The target is a bacterial flavodoxin-like domain-containing protein.

Target sequence: MTRILVVYASDYGNTKKMAEVIAAGVETVPGAEPVLRAAETVSAEDLLTSDGIIFGSPVHMGSMDWRIKKLIDSLCGGMWMKNSLVGKVGAVFATGSGHGHAGSGAELTLLSMLNNFAELGMVIVPLPKSTPGYAQSGLQWGAWSQSADENLKPIGLSDAGLVAARHHGANVARVAEALKGKTLFAG

Starting binder sequence: MSEIEEELEEILEAIKGAIKSVVRLMKQNAQDDGEGEEQFDEILAALFKAQDRVENFLKEVRK

Co-folded model of the target and the binder:
């Protein structure tokens, strides 16, 4: 079975719900299984046994949630030194408010997590513009949904965001399945 | 309130069961030809929204 770890940080439940939809997307791919974890519960074994790893974060002050950063700093540094995650598949998603769509921090949040996956030598799965839901809720870096209005009142996840998230999970599972057991990088 | 809580939990479990069924059908459909995928996407999104609403109502009842 191709194992896809889906990790989320969440205060209000919206990022967790999006993570559940991502995991449902993984489940739709024959030969793949999701493992869903809150960031603070992730073990080194969870990361090392996974063929794909998906991080989901709300936008917090233009960047990733501190719990995702803590996970990276506490577990991935040693794995970086040992090249333990090289060749694994990586992907990201985010949720946030509608405050100032231009410069809202969504892209920076997604890119900040992807930068860590690149440093770890992982194969990154983008969100192609052809993906259902992309036109209304997608970013080329990963799945996105507005989850609060300009006054930070929760509004739930959008239909388009849920559709894109389901496909993003399925895409990651298909890529991980295709690459499993293959030598990808020199060294 | 405990009676409402019990009924809402039964509704939540039914929704979760429906989600699992839709995911199973989408998995089978992906192996065949992918027809109806847009309809499955719409149904799945609606079920997750319903789950969210029931979960939020349970939180209110349990306060």
């Amino acid at each position: 079975m191709t194992r896809i770890l889906v990790v989320y940080a969440s205060d209000y439940g919206n990022t967790k719900k999006m993570a559940e939809v991502i995991a449902a997307g993984v489940e739709t791919v024959p030969g793949a299984e999701p493992v869903l974890r809150a960031a603070e519960t992730v073990s080194a074994e969870d990361l090392l046994t996974s063929d794909g790893i998906i991080f989901g974060s709300p936008v917090h002050m233009g960047s990733m949630d501190w719990r995702i950063k803590k996970l990276i700093d506490s577990l991935c540094g040693g794995m970086w030194m040992k090249n333990s995650l090289v060749g694994k598949v990586g992907a990201v998603f985010a949720t946030g408010s509608g405050h100032g769509h231009a410069g809202s921090g969504a892209e920076l949040t997604l890119l900040s997590m992807l930068n860590n996956f690149a440093e770890l030598g992982m194969v990154i799965v983008p969100l192609p513009k052809s993906t259902p839901g992309y036109a209304q809720s997608g970013l080329q870096w990963g799945a996105w949904s507005q989850s609060a209005d300009e006054n930070l009142k929760p509004i739930g996840l959008s239909d388009a965001g849920l559709v894109a998230a389901r496909h993003h999970g399925a895409n990651v599972a298909r890529v991980a399945e295709a690459l499993k057991g293959k030598t990808l990088f020199a060294g | 309130m405990s009676e409402i809580e019990e009924e809402l939990e039964e509704i939540l479990e039914a929704i979760k069961g429906a989600i699992k069924s839709v995911v199973r059908l989408m998995k089978q459909n992906a192996q065949d030809d992918g027809e109806g995928e847009e309809q499955f996407d719409e149904i799945l999104a609606a079920l997750f929204k319903a789950q969210d609403r029931v979960e939020n109502f349970l939180k209110e009842v349990r306060k």

All structures and binding outcomes here are computed predictions, not laboratory measurements.

## Round 1: position 7

Binder glutamate 7, a helix 1 residue with no lasting target contact, is changed to lysine. The variant is predicted to bind about as well as the starting design, which is kept. Lys7 also stays clear of the target, which probably explains why the charge reversal is tolerated. Elsewhere, binder Ala30 replaces Gln31 against target Pro30.

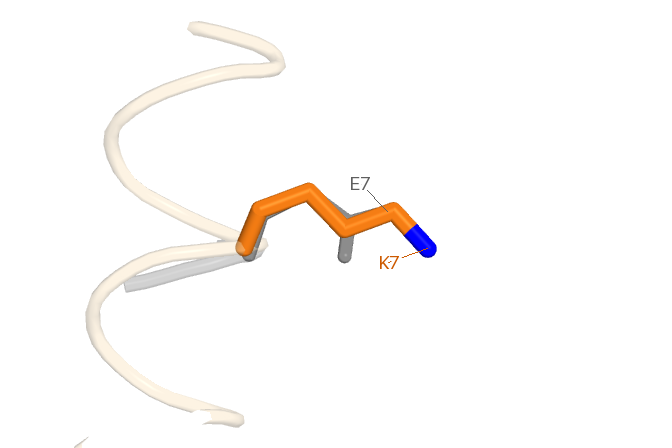
Glutamate 7 (gray) to lysine (orange); target residues, blue in close-ups, are too distant to appear. The close-ups each come from a single predicted structure, whose polar contacts are dashed; a bond that most other predictions lack is treated as absent in the text.

## Round 2: positions 26, 45 and 49

The binder changes are methionine 26 to tryptophan, alanine 45 to tryptophan and lysine 49 to asparagine. Met26 rests against target Thr28 and Arg166, Ala45 and Lys49 touch target Leu162, and Lys49 forms a salt bridge with target Asp159. The predicted interaction suffers badly, and the changes are dropped. No reliable binding arrangement emerges. Crowding by two bulky rings and loss of the salt bridge are plausible causes that cannot be separated here.

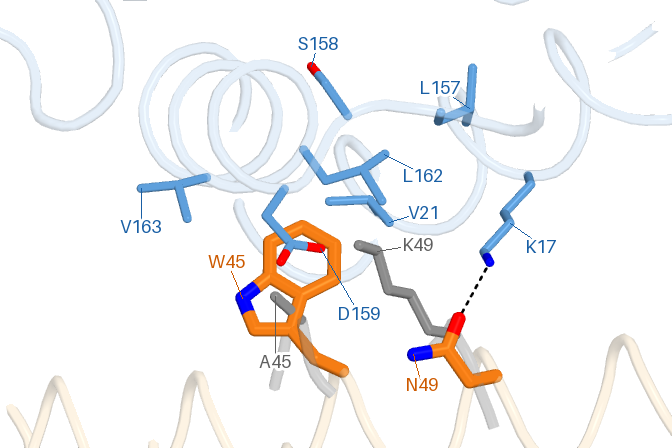
Alanine 45 to tryptophan and lysine 49 to asparagine, with target Asp159, Leu162 and Val163.

## Round 3: position 48

Phenylalanine 48, on binder helix 2, is changed to lysine. Its ring lies across Glu20, Val21 and Ala24 of a target helix. This is a large downgrade to predicted binding, so Phe48 stays. The variant cannot be placed with confidence. A flexible, charged chain is probably a poor substitute for a flat ring covering the nonpolar valine and alanine.

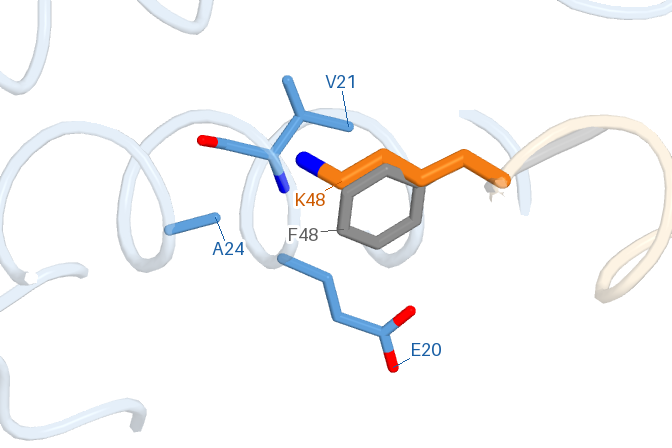
Phenylalanine 48 to lysine, overlaid on the earlier pose, with target Glu20, Val21 and Ala24.

## Round 4: position 27

Binder lysine 27, which lies on helix 1 against target Thr28 and Pro30, is changed to leucine. The variant is predicted to bind far worse and is discarded. Its position on the target is uncertain. Lysine's long, unbranched chain may fit better than leucine's branched one, but the contacts do not explain so large a loss.

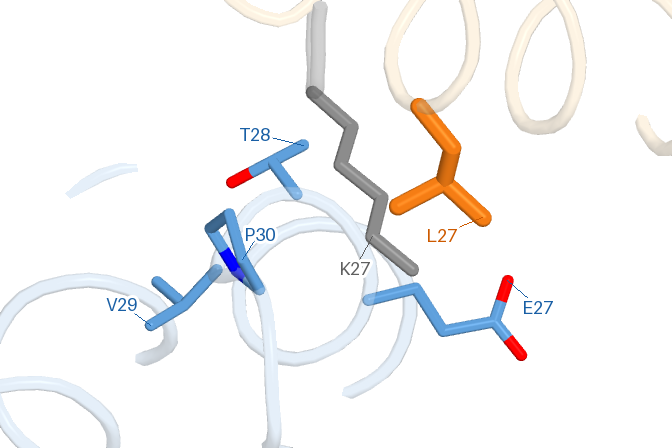
Lysine 27 to leucine, with target Glu27, Thr28, Val29 and Pro30.

## Round 5: positions 37, 41 and 52

Three acidic residues on binder helix 2 change: glutamate 37 to lysine, aspartate 41 to alanine and aspartate 52 to threonine. Glu37 and Asp41 form salt bridges with target Arg166 and contact target His167, while Asp52 pairs with target Lys17. The modelled interaction suffers severely, and the starting design stands. No dependable complex is found, probably because these salt bridges vanish together and Lys37 brings a positive charge toward the arginine.

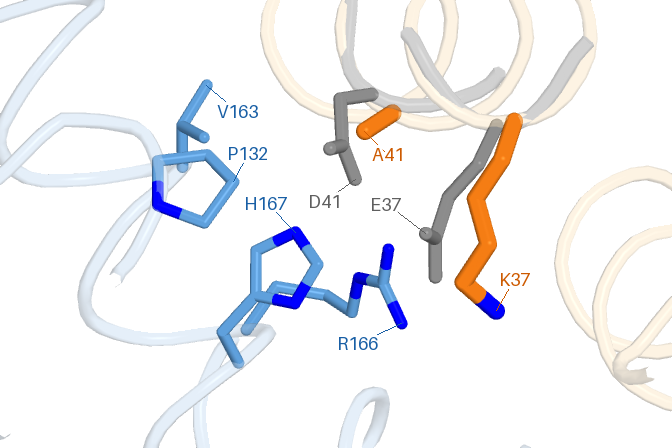
Aspartate 41 to alanine and glutamate 37 to lysine, overlaid on the earlier pose, with target Val163, Arg166 and His167.

## Round 6: position 55

Binder glutamate 55, which only grazes target Lys17 from helix 2, is changed to tyrosine. The change is a downgrade to computed binding and is not kept. Tyr55 finds no stable partner on the target. The glutamate may offer a useful attraction to the lysine even with little direct contact, since charges act over a distance.

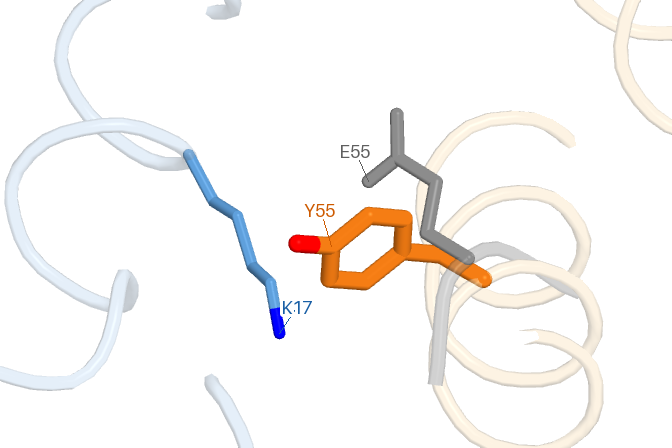
Glutamate 55 to tyrosine, with target Lys17.

## Round 7: position 41

Binder aspartate 41 is changed to asparagine. On the target, the aspartate touches Val163 and His167, hydrogen-bonds to His167 and forms a salt bridge with Arg166. The variant is expected to bind much more weakly, so Asp41 stays. No well-defined pose is obtained. Asparagine is nearly the same size and can still form hydrogen bonds, which points to the negative charge as the feature that matters.

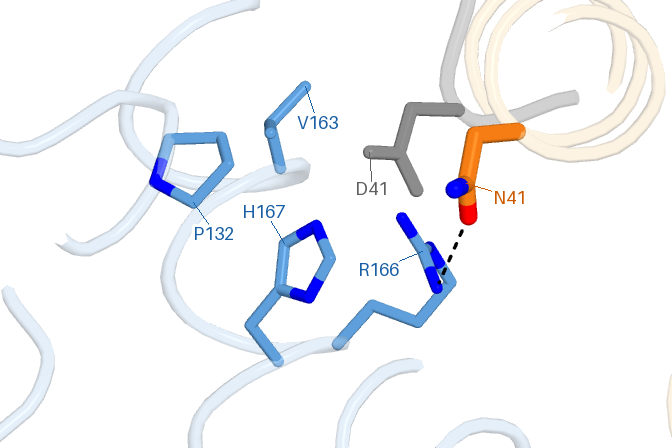
Aspartate 41 to asparagine, with target Val163, Arg166 and His167.

## Round 8: position 45

Binder alanine 45, whose methyl group meets target Leu162, is changed to valine. The predicted interaction benefits, and this variant becomes the best design so far. Val45 keeps the leucine contact and also reaches target Asp159, although binder Asp41 loses its packing against target His167. The modestly larger nonpolar side chain probably fills space that alanine leaves open.

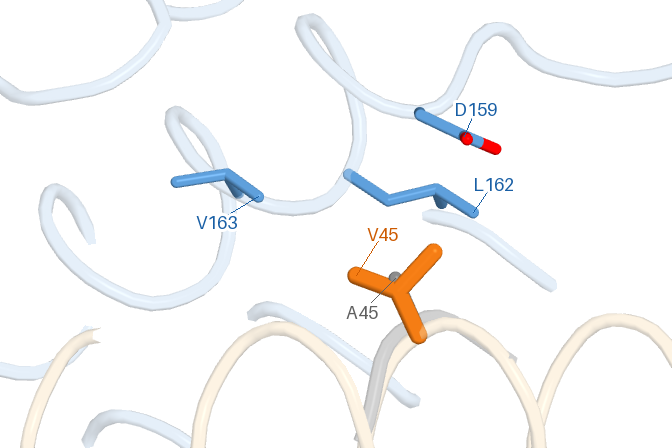
Alanine 45 to valine, with target Asp159, Leu162 and Val163.

## Round 9: positions 31, 36 and 57

The binder changes are glutamine 31 to glutamate, glycine 36 to tyrosine and phenylalanine 57 to methionine. Only Gln31, in the loop, consistently touches the target, at Pro30. Predicted binding is about level with the best design so far, and the changes are left out. None of the new residues holds a target contact, suggesting that the glutamine's contact with the proline contributes little.

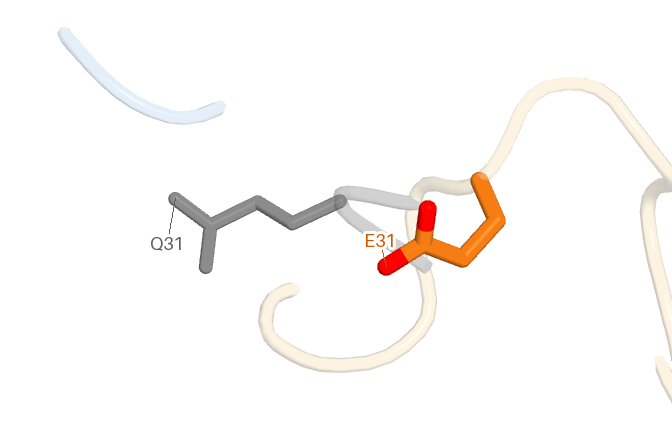
Glutamine 31 to glutamate, with the earlier binder overlaid on the new pose and no target residue near enough to draw.

## Round 10: positions 26, 32 and 51

This round changes binder methionine 26 to leucine, aspartate 32 to lysine and glutamine 51 to serine. Met26 contacts target Thr28 and Arg166, Asp32 has no regular target partner, and Gln51 hydrogen-bonds to target Glu20. The variant is predicted to bind better, and all three changes are carried forward.

Leu26 keeps the methionine's partners, and Lys32 stays off the interface. Ser51 hydrogen-bonds to target Lys17, which binder Phe48 now also touches, while binder Glu37 loses contact with target His167. Closer engagement of Lys17 may explain the gain, but no single change can be credited.

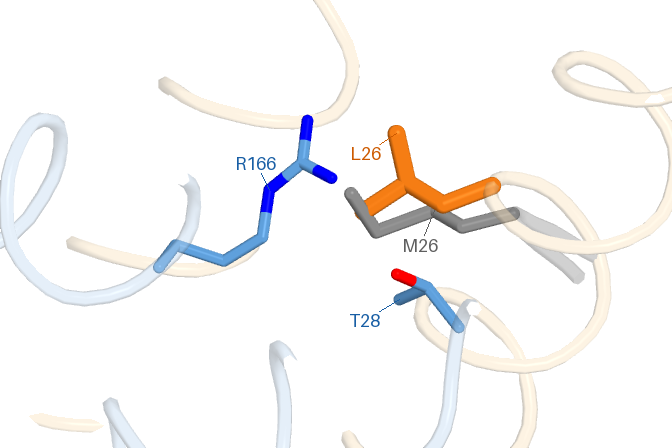
Methionine 26 to leucine, with target Thr28 and Arg166.

## Round 11: positions 27, 45 and 48

The binder changes are lysine 27 to serine, valine 45 to threonine and phenylalanine 48 to glutamine. Lys27 meets target Thr28 and Pro30, Val45 now lies against target Asp159, Leu162 and Val163, and Phe48 covers target Lys17, Glu20, Val21 and Ala24. The computed interaction suffers greatly, and the changes are rejected. The binder has no convincing placement, probably because polar groups replace hydrocarbon surface at three packing sites at once.

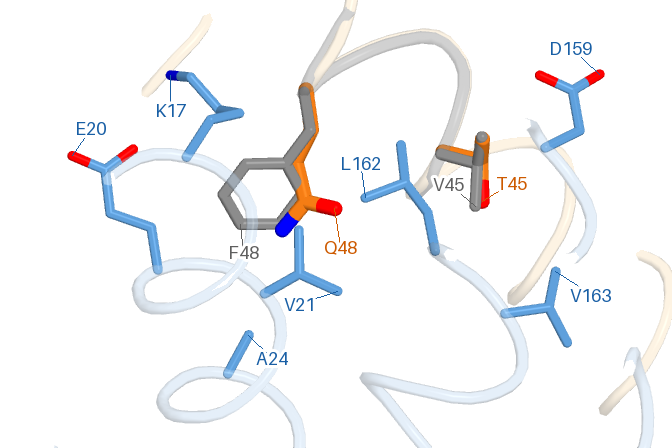
Phenylalanine 48 to glutamine and valine 45 to threonine, overlaid on the earlier pose, with target Val21, Ala24, Leu162 and Val163.

## Round 12: positions 36, 40 and 52

On binder helix 2, the changes are glycine 36 to leucine, phenylalanine 40 to leucine and aspartate 52 to serine. The first two positions lack persistent target contacts, and Asp52 by now rests against target Lys17 without a salt bridge. The set is an upgrade to predicted binding and joins the best design so far.

Neither leucine engages the target, and Ser52 only brushes the lysine. Binder Gln31 leaves target Pro30 to lie against target Arg174 and hydrogen-bond with it. That bond may help, as may leucine's stronger preference for helices compared with glycine, but the changed residues' own contacts do not explain the gain.

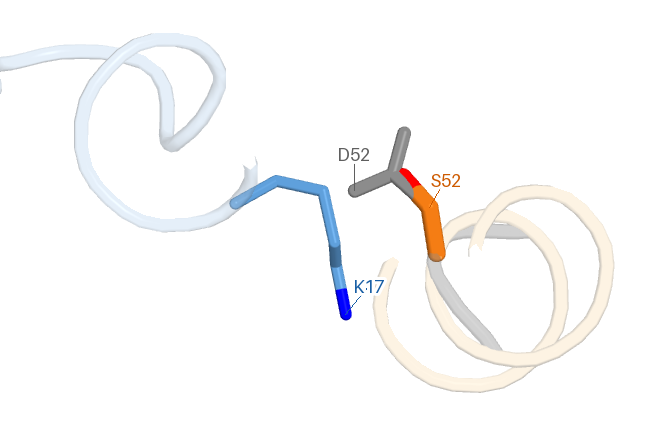
Aspartate 52 to serine, with target Lys17.

## Round 13: positions 41, 48 and 55

This round changes binder aspartate 41 to tryptophan, phenylalanine 48 to tyrosine and glutamate 55 to tryptophan. Asp41 bonds with target Arg166 and His167, Phe48 covers the patch around target Val21, and Glu55 now forms a salt bridge with target Lys17 while lying near target Glu20. The variant is predicted to bind far worse and is set aside. Its pose is unresolved. Losing the Asp41 charge could be enough, judging from round 7, and the larger rings may add crowding.

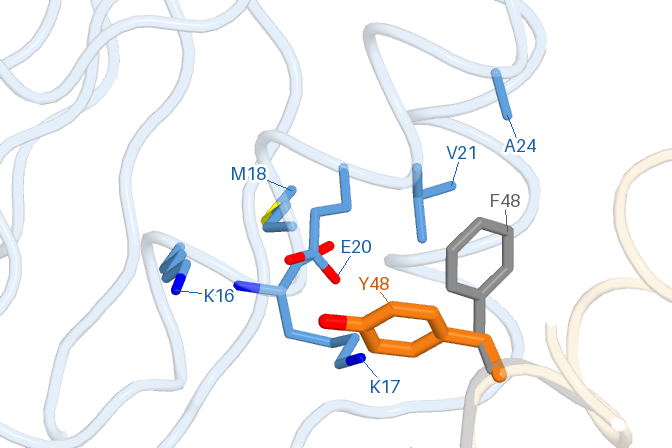
Phenylalanine 48 to tyrosine, overlaid on the earlier pose, with target Lys17, Glu20, Val21 and Ala24.

## Round 14: positions 27, 44 and 55

The binder changes are lysine 27 to arginine, leucine 44 to glutamine and glutamate 55 to lysine. Lys27 touches target Thr28 and Pro30, Leu44 leans on target Arg166, and Glu55 pairs with target Lys17. The predicted interaction suffers heavily, and none of the changes is kept.

Arg27 retains the old contacts and adds a hydrogen bond to the backbone of target Glu27, while Lys55 forms a salt bridge with target Glu20. However, Gln44 only skims target Ala24 and Arg166, and binder Val45 loses target Val163, which binder Asp41 picks up. Binder Phe48 trades target Glu20 and Ala24 for Leu162. Disturbed nonpolar packing probably outweighs the new polar bonds.

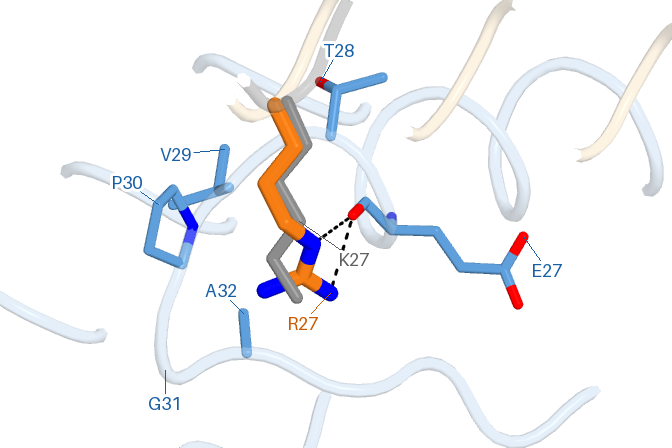
Lysine 27 to arginine, with target Glu27, Thr28 and Pro30.

## Round 15: position 49

Binder lysine 49 is changed to glutamate. On the target, the lysine forms a salt bridge with Asp159, hydrogen-bonds to the Leu157 backbone and lies against Leu162. The reversal is a downgrade to modelled binding, so Lys49 remains. Glu49 loses these contacts and puts its negative charge near that of target Asp159, probably turning attraction into repulsion.

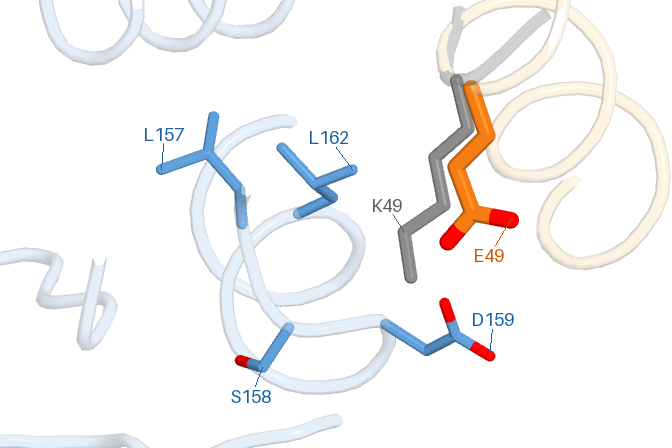
Lysine 49 to glutamate, with target Leu157, Asp159 and Leu162.

## Round 16: positions 18, 30 and 31

The binder changes are alanine 18 to glutamate, alanine 30 to tyrosine and glutamine 31 to glycine. Ala18 has no sustained target contact, Ala30 lightly touches target Arg174, and Gln31 hydrogen-bonds to that arginine. The variant is predicted to bind about equally, leaving the best design so far unchanged.

Tyr30 lies against target Val29, Pro30 and Arg174, whereas Glu18 and Gly31 hold no target contacts. Binder Lys59 gains a hydrogen bond to the backbone of target Tyr12. These gains may simply offset the loss of the glutamine.

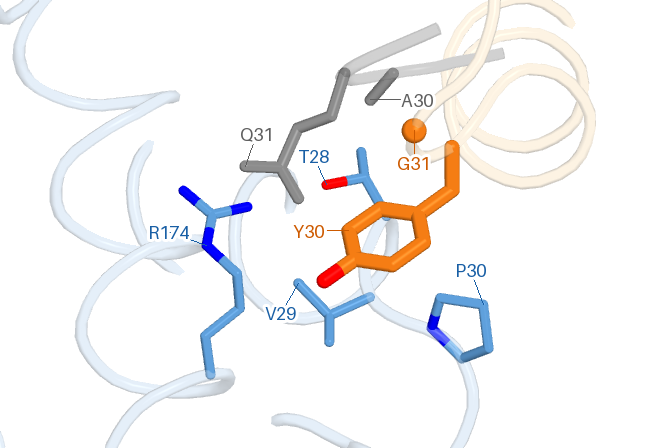
Alanine 30 to tyrosine and glutamine 31 to glycine, with target Val29, Pro30 and Arg174.

## Round 17: positions 27, 41 and 45

This round changes binder lysine 27 to threonine, aspartate 41 to tyrosine and valine 45 to leucine. Lys27 contacts target Thr28 and Pro30, Asp41 bonds with target Arg166 and His167, and Val45 sits among target Asp159, Leu162 and Val163. The computed interaction suffers sharply, and the changes are dropped. No trustworthy arrangement results. The missing Asp41 charge is again a likely cause, so whether leucine fits at position 45 remains open.

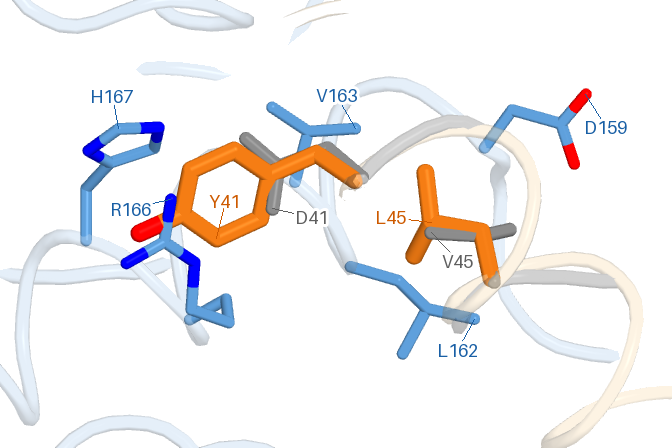
Valine 45 to leucine and aspartate 41 to tyrosine, overlaid on the earlier pose, with target Leu162, Val163, Arg166 and His167.

## Round 18: positions 37, 48 and 55

The binder changes are glutamate 37 to phenylalanine, phenylalanine 48 to tyrosine and glutamate 55 to tyrosine. Glu37 pairs with target Arg166, Phe48 covers the patch around target Val21, and Glu55 pairs with target Lys17. The set is a major downgrade to predicted binding and is not adopted. The binder's placement is again uncertain. Two salt bridges are removed, and the Tyr48 hydroxyl may suit its partly nonpolar site poorly. Only tyrosine 55 has been tried alone, with a smaller predicted loss in round 6.

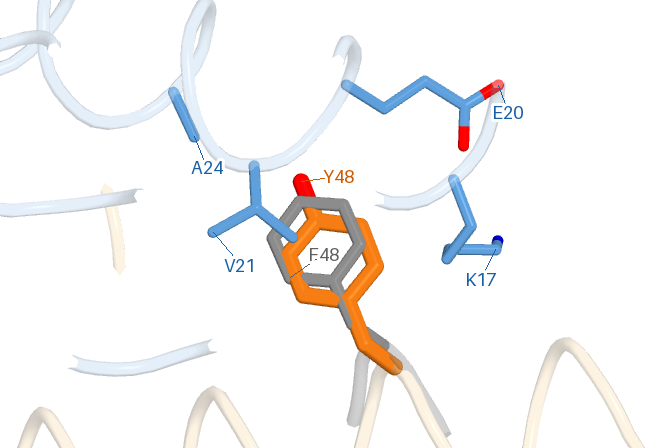
Phenylalanine 48 to tyrosine, with target Lys17, Glu20, Val21 and Ala24.

## Final design and target preferences

The best design overall comes from round 12 and is predicted to bind far better than the start. It carries Leu26, Lys32, Leu36, Leu40, Val45, Ser51 and Ser52.

Final binder sequence: MSEIEEELEEILEAIKGAIKSVVRLLKQNAQKDGELEEQLDEILVALFKASSRVENFLKEVRK

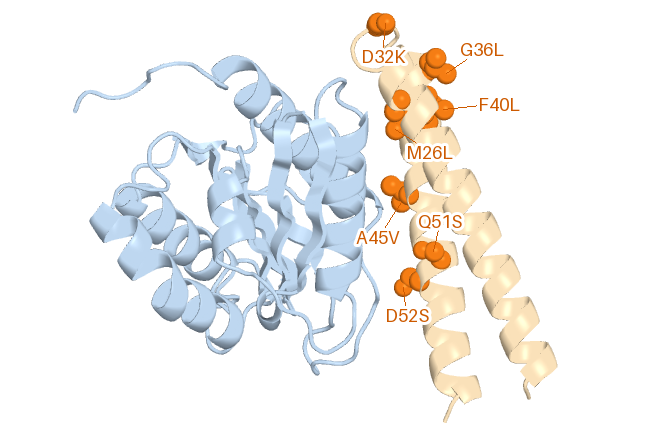
The final complex, with the target pale blue, the binder pale orange and side chains that differ from the start as orange spheres.

The predictions favor a binder whose helix 2 presents a nonpolar center flanked by complementary charges. Single changes support phenylalanine at 48 over target Val21 and Ala24, valine at 45 against target Leu162, aspartate at 41 facing target Arg166 and His167, lysine at 49 facing target Asp159, and glutamate at 55 near target Lys17. On helix 1, they support lysine at 27 against target Thr28 and Pro30.

Evidence from grouped changes is less direct. It favors binder Glu37 and Leu44 beside target Arg166, binder Leu26 against target Thr28 and Arg166, and small polar residues at 51 and 52 near target Lys17. Contacts from the binder loop appear interchangeable.

The predictions argue against neutralizing binder Asp41, reversing the charge of Lys49, or replacing Phe48 or Lys27. Combinations that put polar side chains in the nonpolar center, or aromatic rings in place of salt-bridging acidic residues, also fare poorly.